# Antibody mutations at a helix and strand of a bacterial transcriptional regulator

The site on this bacterial transcriptional regulator poses a mixed chemical problem. A helix presents a greasy leucine beside a charged arginine, while a nearby strand offers backbone groups that need hydrogen-bond partners. An antibody Fv must accommodate both surfaces at once. All structures and binding effects described here come from computation rather than measurement.

Target: MVLTFPIPYSRSSMTTQFVTLEINLQESPAQLLQAIETGLRLSGEPLRWAITDVDLSRQKAIVEAIVIS

Starting Fv: VH: EVQLVESGGGLVQPGGSLRLSCVASGLTVRRHAMSWVRQAPGKGLEWVSAILAGFDDTYYSDSVKGRFTISRDSSMNTLYLQMDSLRVEDTAVYFCARHRRGQVRPGNESGNYFDYWGQGTLVTVSS VL: QSVVTQPPSVSAAPGQKVTISCSGGSFNIGGYGVSWYQQLPGTAPKLLIYDSNQRPSGIPDRFSGSKSGTSATLDITGLQTGDEADYYCGTQEGSGISIVFGGGTKLTVL

Modelled complex:
């Protein structure tokens, strides 16, 4: 016998979004990772991200991410 | 409709403590970065503190570091500012605000900004 | 420099245009987008412009912003008496999360 319960639901209020950020380059990889995560968490909770480009003339890393907001 | 409603302001003596609350509706406090911004009477705006989306990573201006603590309670959807060792220069209206970062677009530089603000609560520190 | 400056006051007649400047340095305005806020007397600030030139929904297009180098401007056209307020610019300071605001500009509509 299989019991099924209707889950009462409202759709989750979660929204996933693709975001692109510029993050200033840092003196160390650990500092850069922290700066990236800080910047992403101003947009929402990150699911996945990558550095997709580096602009050395402006000292920026370009980060593409999917966030929950 | 997003609303942010601050409370907990009042009159306190130097060295005293207060806890400010910011009750949110129309947004989930845990899922957004949030900040406190203050304005002394007749003066400009000053950023005070921030807490990031998700985990409780917190940031403070140098003027309040070590004395103020930002926190939140996800079950109450409420942001807090615990203010200890209060000084006369902490006298201000305190606003809570949602703290955002703009996306990079072609020909555009992104920045940090505050898109929703509460009405503010007045803290007066006086002998 | 970490200091961001605005003129203390500006004025113009109803229907006219006013420009409010916001000046800083390479580690704030020069490297990051600028936001603008309107604060009507006795009220909380309201976002007018973000990322230097973007208007949030509900802000009329007579408010516009721009940035060049280490200076940003807010233009307000078709001035109304209800535009009389204090105006603040804000930007990121350095590589951190902190925000620096300009000192504010009082707009008087005469």
């Amino acid at each position: 016998m299989v019991l099924t319960f209707p889950i009462p639901y409202s759709r989750s209020s979660m929204t996933t979004q693709f975001v692109t950020l510029e993050i200033n380059l840092q003196e160390s990889p650990a500092q850069l990772l922290q700066a990236i995560e800080t910047g992403l968490r101003l947009s929402g909770e990150p699911l996945r991200w990558a550095i997709t480009d580096v602009d050395l003339s402006r000292q920026k890393a370009i980060v593409e991410a999917i966030v929950i907001s | 409709e997003v609303q942010l409603v601050e409370s907990g302001g009042g009159l306190v003596q130097p060295g005293g403590s207060l806890r400010l609350s910011c009750v949110a509706s129309g947004l989930t406090v845990r899922r957004h970065a949030m900040s406190w911004v203050r304005q002394a009477p007749g003066k400009g705006l000053e950023w005070v503190s921030a807490i990031l989306a998700g985990f409780d990573d917190t940031y403070y201006s140098d003027s309040v570091k070590g004395r103020f603590t930002i926190s939140r309670d996800s079950s109450m959807n409420t942001l807090y500012l615990q203010m200890d060792s209060l000084r006369v220069e902490d006298t201000a209206v305190y606003f809570c605000a949602r703290h955002r970062r703009g996306q990079v677009r072609p020909g555009n530089e992104s920045g940090n900004y505050f898109d929703y603000w509460g009405q503010g609560t007045l803290v007066t520190v006086s002998s | 420099q970490s200091v961001v400056t605005q003129p203390p006051s500006v004025s113009a007649a109803p229907g006219q245009k006013v420009t409010i400047s916001c000046s800083g340095g390479s580690f704030n305005i020069g490297g990051y987008g600028v936001s603008w806020y309107q604060q009507l007397p006795g009220t909380a600030p309201k976002l007018l412009i973000y990322d230097s030139n973007q208007r949030p929904s509900g802000i009329p297009d007579r408010f516009s912003g721009s940035k060049s180098g280490t200076s940003a401007t807010l233009d307000i056209t078709g001035l109304q008496t209800g535009d009389e307020a204090d105006y603040y610019c804000g930007t990121q300071e350095g590589s951190g999360i902190s925000i620096v605001f300009g000192g504010g500009t009082k707009l008087t509509v005469l």

Numbering is sequential along each chain. Binder residues are marked HC (heavy chain) or LC (light chain), and unmarked residues belong to the target. Initially, the second HC binding loop meets the helix at T38, R41 and L42, and the third runs along the strand from V19 to E22. Each mutant is built on the current lead and compared with it.

## HC H to M at position 99 and R to V at position 100

Once these mutations are made, the binder is predicted to grip more tightly, and the mutant becomes the current lead. HC M99 rests against L42 as the histidine did, while position 100 still only grazes it. Less polar surroundings plausibly suit this leucine, although neither mutation is tested alone.

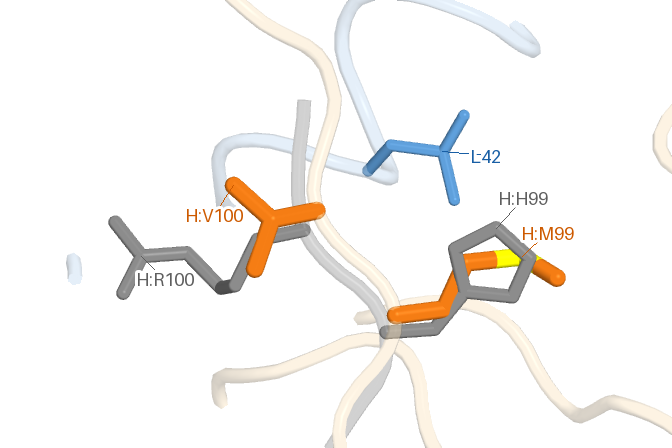
HC H to M at position 99 and R to V at position 100 near L42, with old side chains gray, new ones orange and target residues blue. These views use one predicted model apiece and draw its polar contacts as dashes; a bond that most other predictions lack is treated as absent in the text.

## HC F to Y at position 55 and Q to F at position 103

In simulations, this mutant is predicted to bind less favorably than the current lead and is dropped. HC F55 contacts R41, and HC Q103 lies against V19 and hydrogen-bonds to the T20 backbone. Phenylalanine cannot supply that side-chain bond, but the mutant has no reliable pose to confirm this explanation.

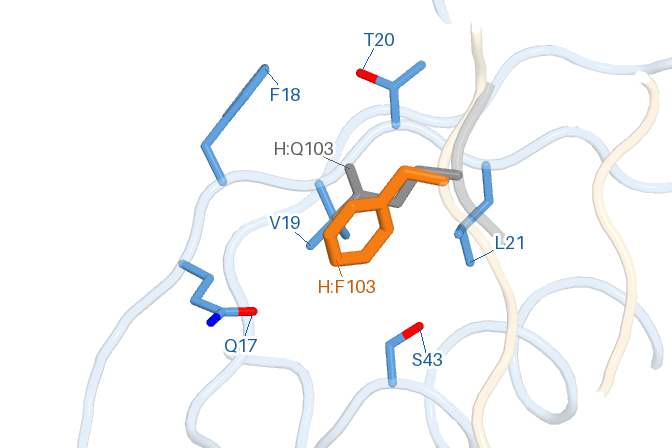
HC Q to F at position 103 beside Q17 through L21 and S43.

## HC L to Y at position 52 and N to G at position 108

These mutations leave predicted affinity about as it is, so the current lead stays. HC Y52 keeps the leucine's contacts with T38, R41 and L42, suggesting room for an aromatic ring. HC G108 gains a backbone hydrogen bond to R58, without net benefit.

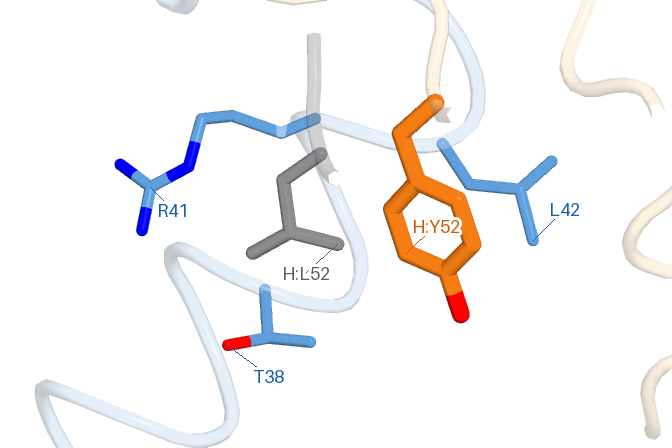
HC L to Y at position 52 beside T38, R41 and L42.

## HC F to D at position 55 and LC S to Y at position 95

This pair has little effect on computed binding and is not retained. HC D55 trades a backbone hydrogen bond to R41 for a salt bridge, but also approaches the negative E45, which may cancel the attraction. LC Y95 leans on Q26, which the serine only brushed.

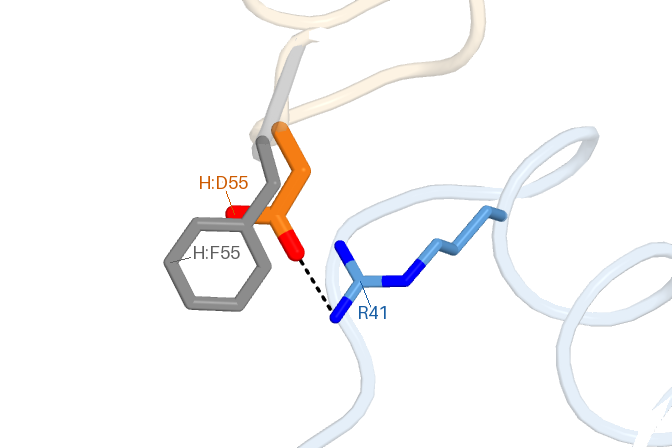
HC F to D at position 55 beside R41.

## HC L to A at position 52 and E to P at position 109

With both mutations, the binder is expected to grip far more loosely, and the current lead stands. Alanine probably cannot span the helix as HC L52 does, and proline removes the charge that pairs HC E109 with K60. No dependable pose emerges, and either loss could matter.

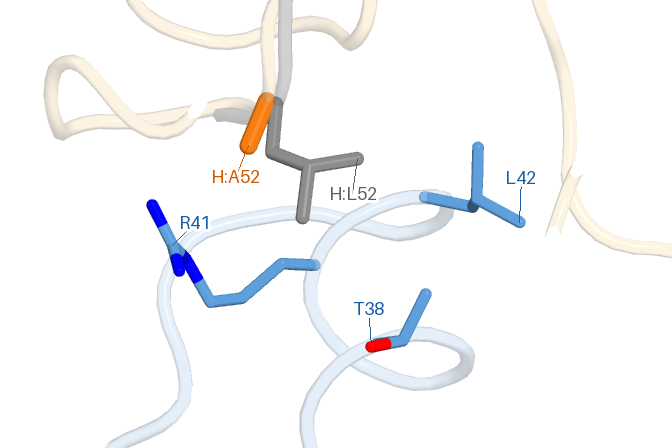
HC L to A at position 52, overlaid on the earlier pose beside T38, R41 and L42.

## HC L to A at position 52 and A to G at position 53

The modelled mutant binds much less favorably and is discarded, again without a trustworthy pose. HC A53 contacts G44 and hydrogen-bonds to R41 through its backbone, an arrangement that flexible glycine may loosen. The recurring HC A52 points toward a need for bulk there, without isolating it.

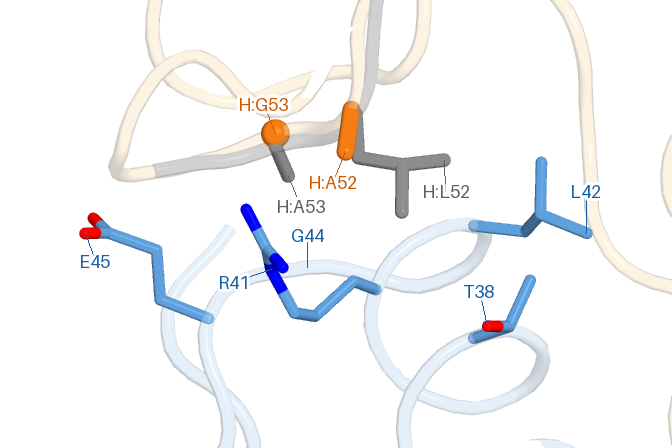
HC L to A at position 52 and A to G at position 53, overlaid on the earlier pose near T38, R41, L42, G44 and E45.

## HC G to F at position 54 and M to F at position 99

These mutations weaken predicted affinity and are not kept. HC F54 reaches G44, E45 and I68, where glycine made almost no contact, and HC F99 still meets L42. However, HC L52 loses T38 and HC A53 no longer nestles against R41, suggesting that the added bulk shifts the loop.

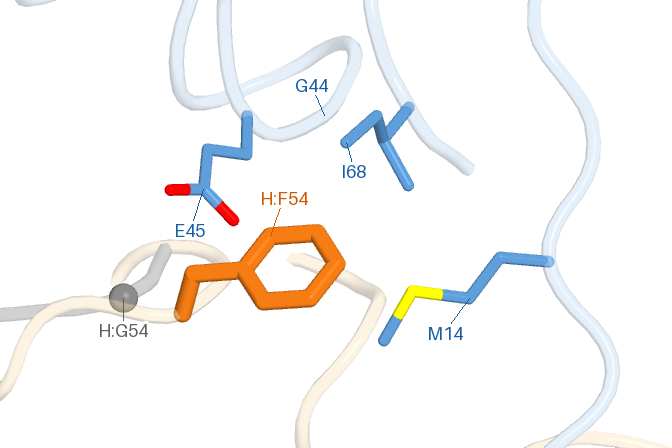
HC G to F at position 54 near M14, G44, E45 and I68.

## HC L to N at position 52 and F to W at position 55

This pair greatly weakens computed binding and is set aside. Polar asparagine seems a poor substitute for leucine against T38, R41 and L42, and tryptophan may crowd R41. Both ideas remain tentative because the pose is uncertain.

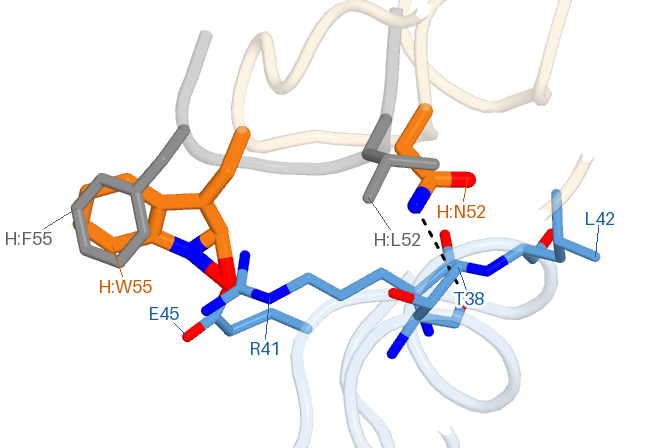
HC L to N at position 52 and F to W at position 55 near T38, R41, L42 and E45.

## HC G to S at position 54 and D to L at position 57

After these mutations, the predicted grip is looser, so the current lead remains. HC L57 still touches R41 but cannot form the aspartate's salt bridge. HC S54 finds no stable partner, and HC L52 again loses T38, hinting that even a small side chain at position 54 disturbs the loop.

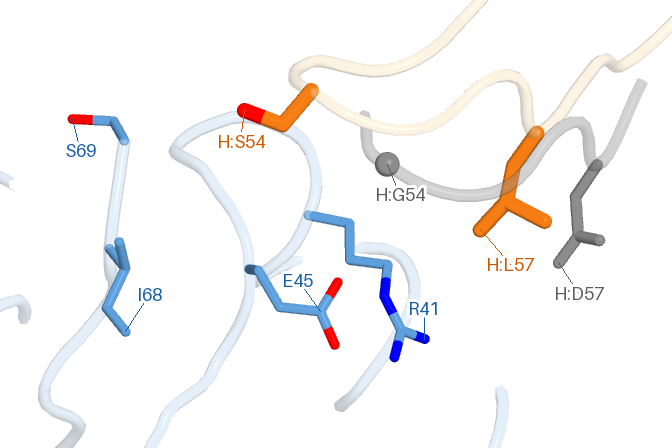
HC G to S at position 54 and D to L at position 57 near R41, E45, I68 and S69.

## HC M to I at position 99 and V to A at position 104

In simulations, this mutant is predicted to bind more favorably and becomes the current lead. HC I99 preserves the L42 contact. HC A104 retains the valine's backbone hydrogen bond with T20 and its fit against T20, L21 and E22. A smaller side chain may sit more easily on the strand, but the contacts themselves do not explain the gain.

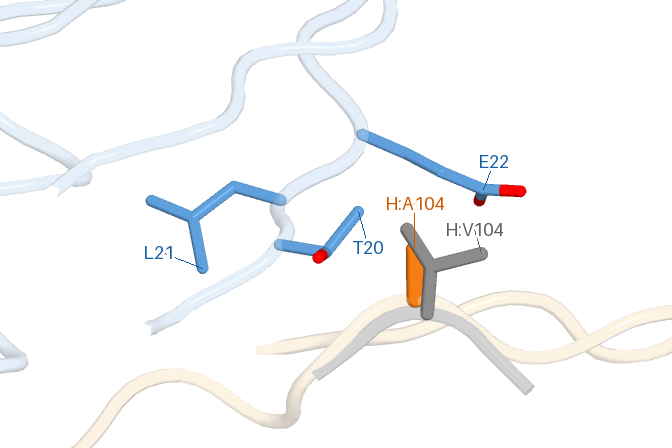
HC V to A at position 104 beside T20, L21 and E22.

## HC A to L at position 104 and S to H at position 110

These mutations sharply weaken predicted affinity and are dropped. HC L104 keeps the T20 backbone bond but exchanges L21 for I62, while HC H110 newly engages L21 and the E22 backbone. The HC E109 salt bridge and LC G31 hydrogen bond to K60 both disappear, possibly because the larger residues displace the loops.

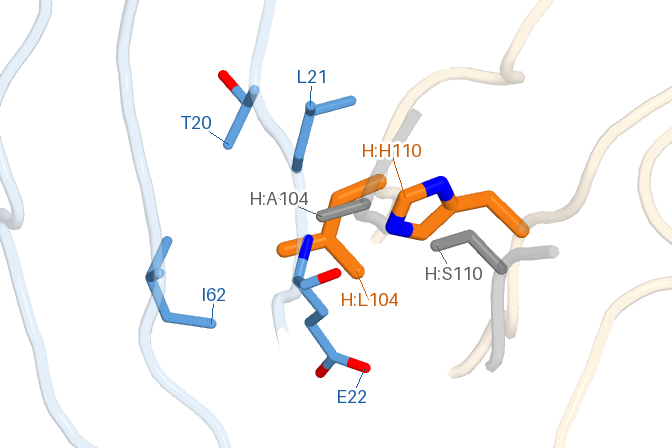
HC A to L at position 104 and S to H at position 110 near T20, L21, E22 and I62.

## HC G to Y at position 54 and E to G at position 109

This pair weakens modelled binding by a large margin and is not retained. HC Y54 reaches E45, but HC A53 loses its close fit against R41. HC G109 gives up the K60 salt bridge and only skims E22. Either change could account for the decline.

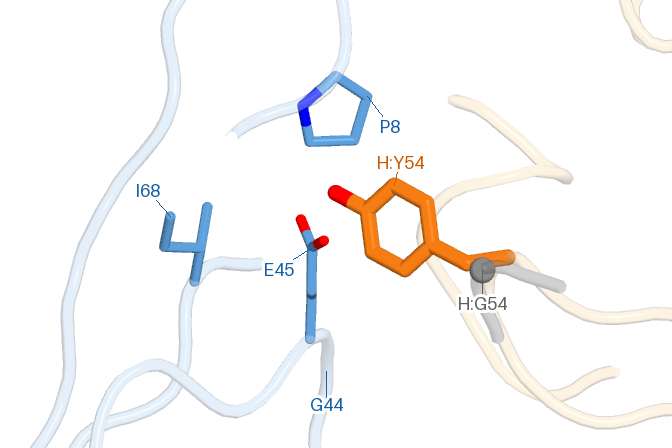
HC G to Y at position 54 near P8, G44, E45 and I68.

## HC T to S at position 28 and D to N at position 57

With these mutations, the binder is expected to grip about as tightly, leaving the current lead in place. HC N57 replaces the R41 salt bridge with a hydrogen bond, so a neutral polar partner may suffice. HC S28 adds a backbone bond to S12, which could also compensate.

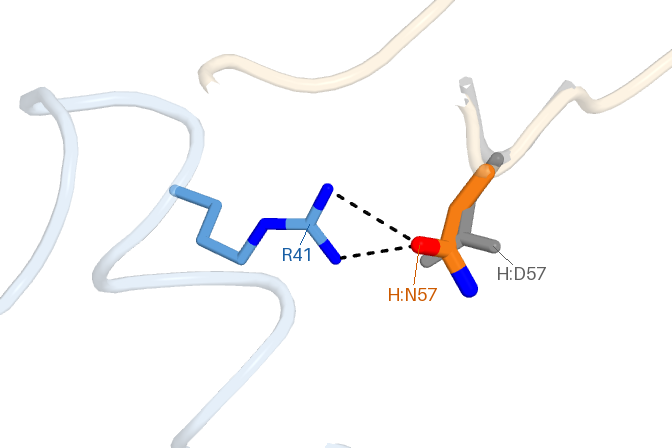
HC D to N at position 57 beside R41.

## HC R to Y at position 31 and F to H at position 55

The modelled mutant binds about as favorably as the current lead and is not adopted. HC Y31 keeps the contacts with I68 and S69 and adds E45, but loses the arginine's bond to the S13 backbone. HC H55 preserves the backbone bond to R41, which needs no particular ring.

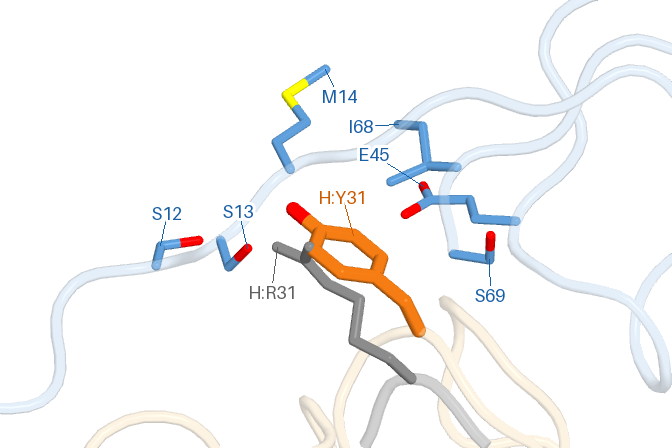
HC R to Y at position 31 near S12, S13, M14, E45, I68 and S69.

## HC F to Q at position 55 and LC Y to N at position 32

These mutations improve predicted affinity, making this mutant the current lead. HC Q55 keeps the backbone bond to R41, and LC N32 still hydrogen-bonds to N24 without a ring pressing against it. Elsewhere, HC S110 gains a backbone bond to E22, while HC L52 leaves L42. Amides may suit these polar surroundings, though their separate contributions are unknown.

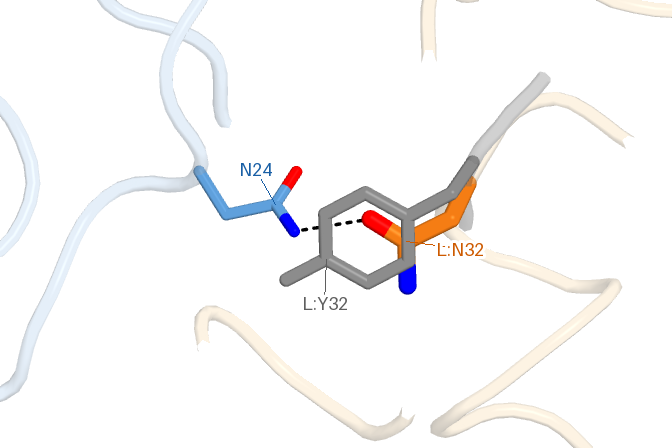
LC Y to N at position 32 beside N24.

## HC T to A at position 58 and R to Y at position 101

This pair weakens computed binding and is discarded. Neither residue at HC position 58 holds a lasting target contact. HC Y101 retains L42 and the E22 backbone bond, exchanging G39 for L21 and I23. Meanwhile, HC Q103 and HC S110 lose their hydrogen bonds to the strand, suggesting that the ring unsettles its neighbors.

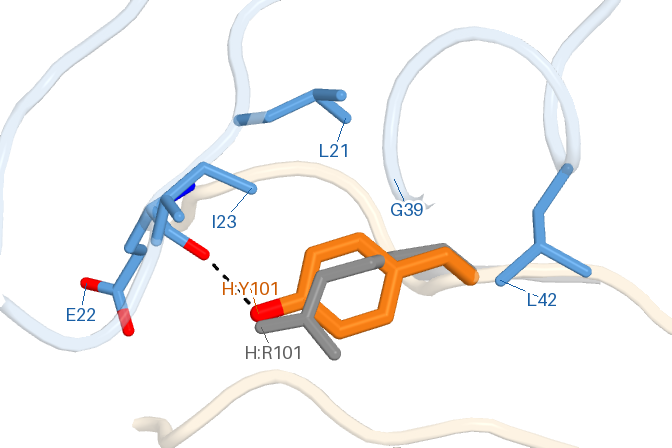
HC R to Y at position 101 among L21, E22, I23, G39 and L42.

## The final design

The best design carries HC Q55, HC I99, HC V100, HC A104 and LC N32. It is predicted to bind far better than the starting Fv, with moderate confidence in the interface.

Final Fv: VH: EVQLVESGGGLVQPGGSLRLSCVASGLTVRRHAMSWVRQAPGKGLEWVSAILAGQDDTYYSDSVKGRFTISRDSSMNTLYLQMDSLRVEDTAVYFCARIVRGQARPGNESGNYFDYWGQGTLVTVSS VL: QSVVTQPPSVSAAPGQKVTISCSGGSFNIGGNGVSWYQQLPGTAPKLLIYDSNQRPSGIPDRFSGSKSGTSATLDITGLQTGDEADYYCGTQEGSGISIVFGGGTKLTVL

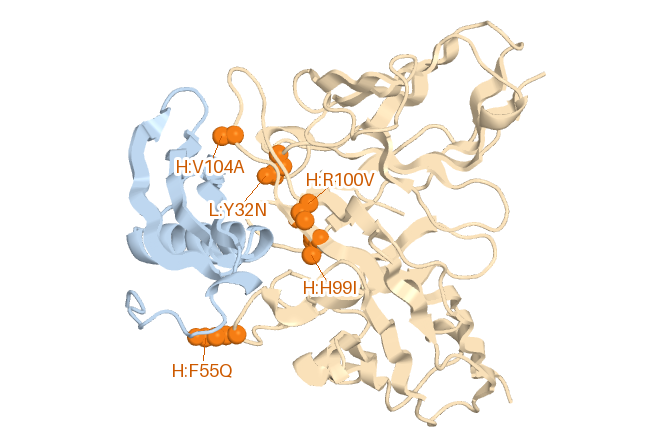
The final complex, with the target pale blue, the binder pale orange and side chains that differ from the start as orange spheres.

## What the target wants

Because every mutant pairs mutations, preferences for single positions are inferences. Along the helix, the predictions favor aliphatic HC I99 against L42 and a sizable, largely hydrophobic residue at HC position 52. R41 takes backbone hydrogen bonds from HC A53 and HC Q55, plus an acid or amide at HC position 57.

Along the strand, they favor small HC A104 bonding to T20, flanked by polar HC R101 and HC Q103. Acidic HC E109 complements K60, and compact LC N32 pairs with N24.

The predictions argue against replacing HC G54, shrinking HC L52 to alanine or asparagine, removing the HC E109 charge, or crowding the strand with rings and larger hydrophobic residues. Added contacts appear to offer little when they disturb the existing hydrogen bonds and salt bridges.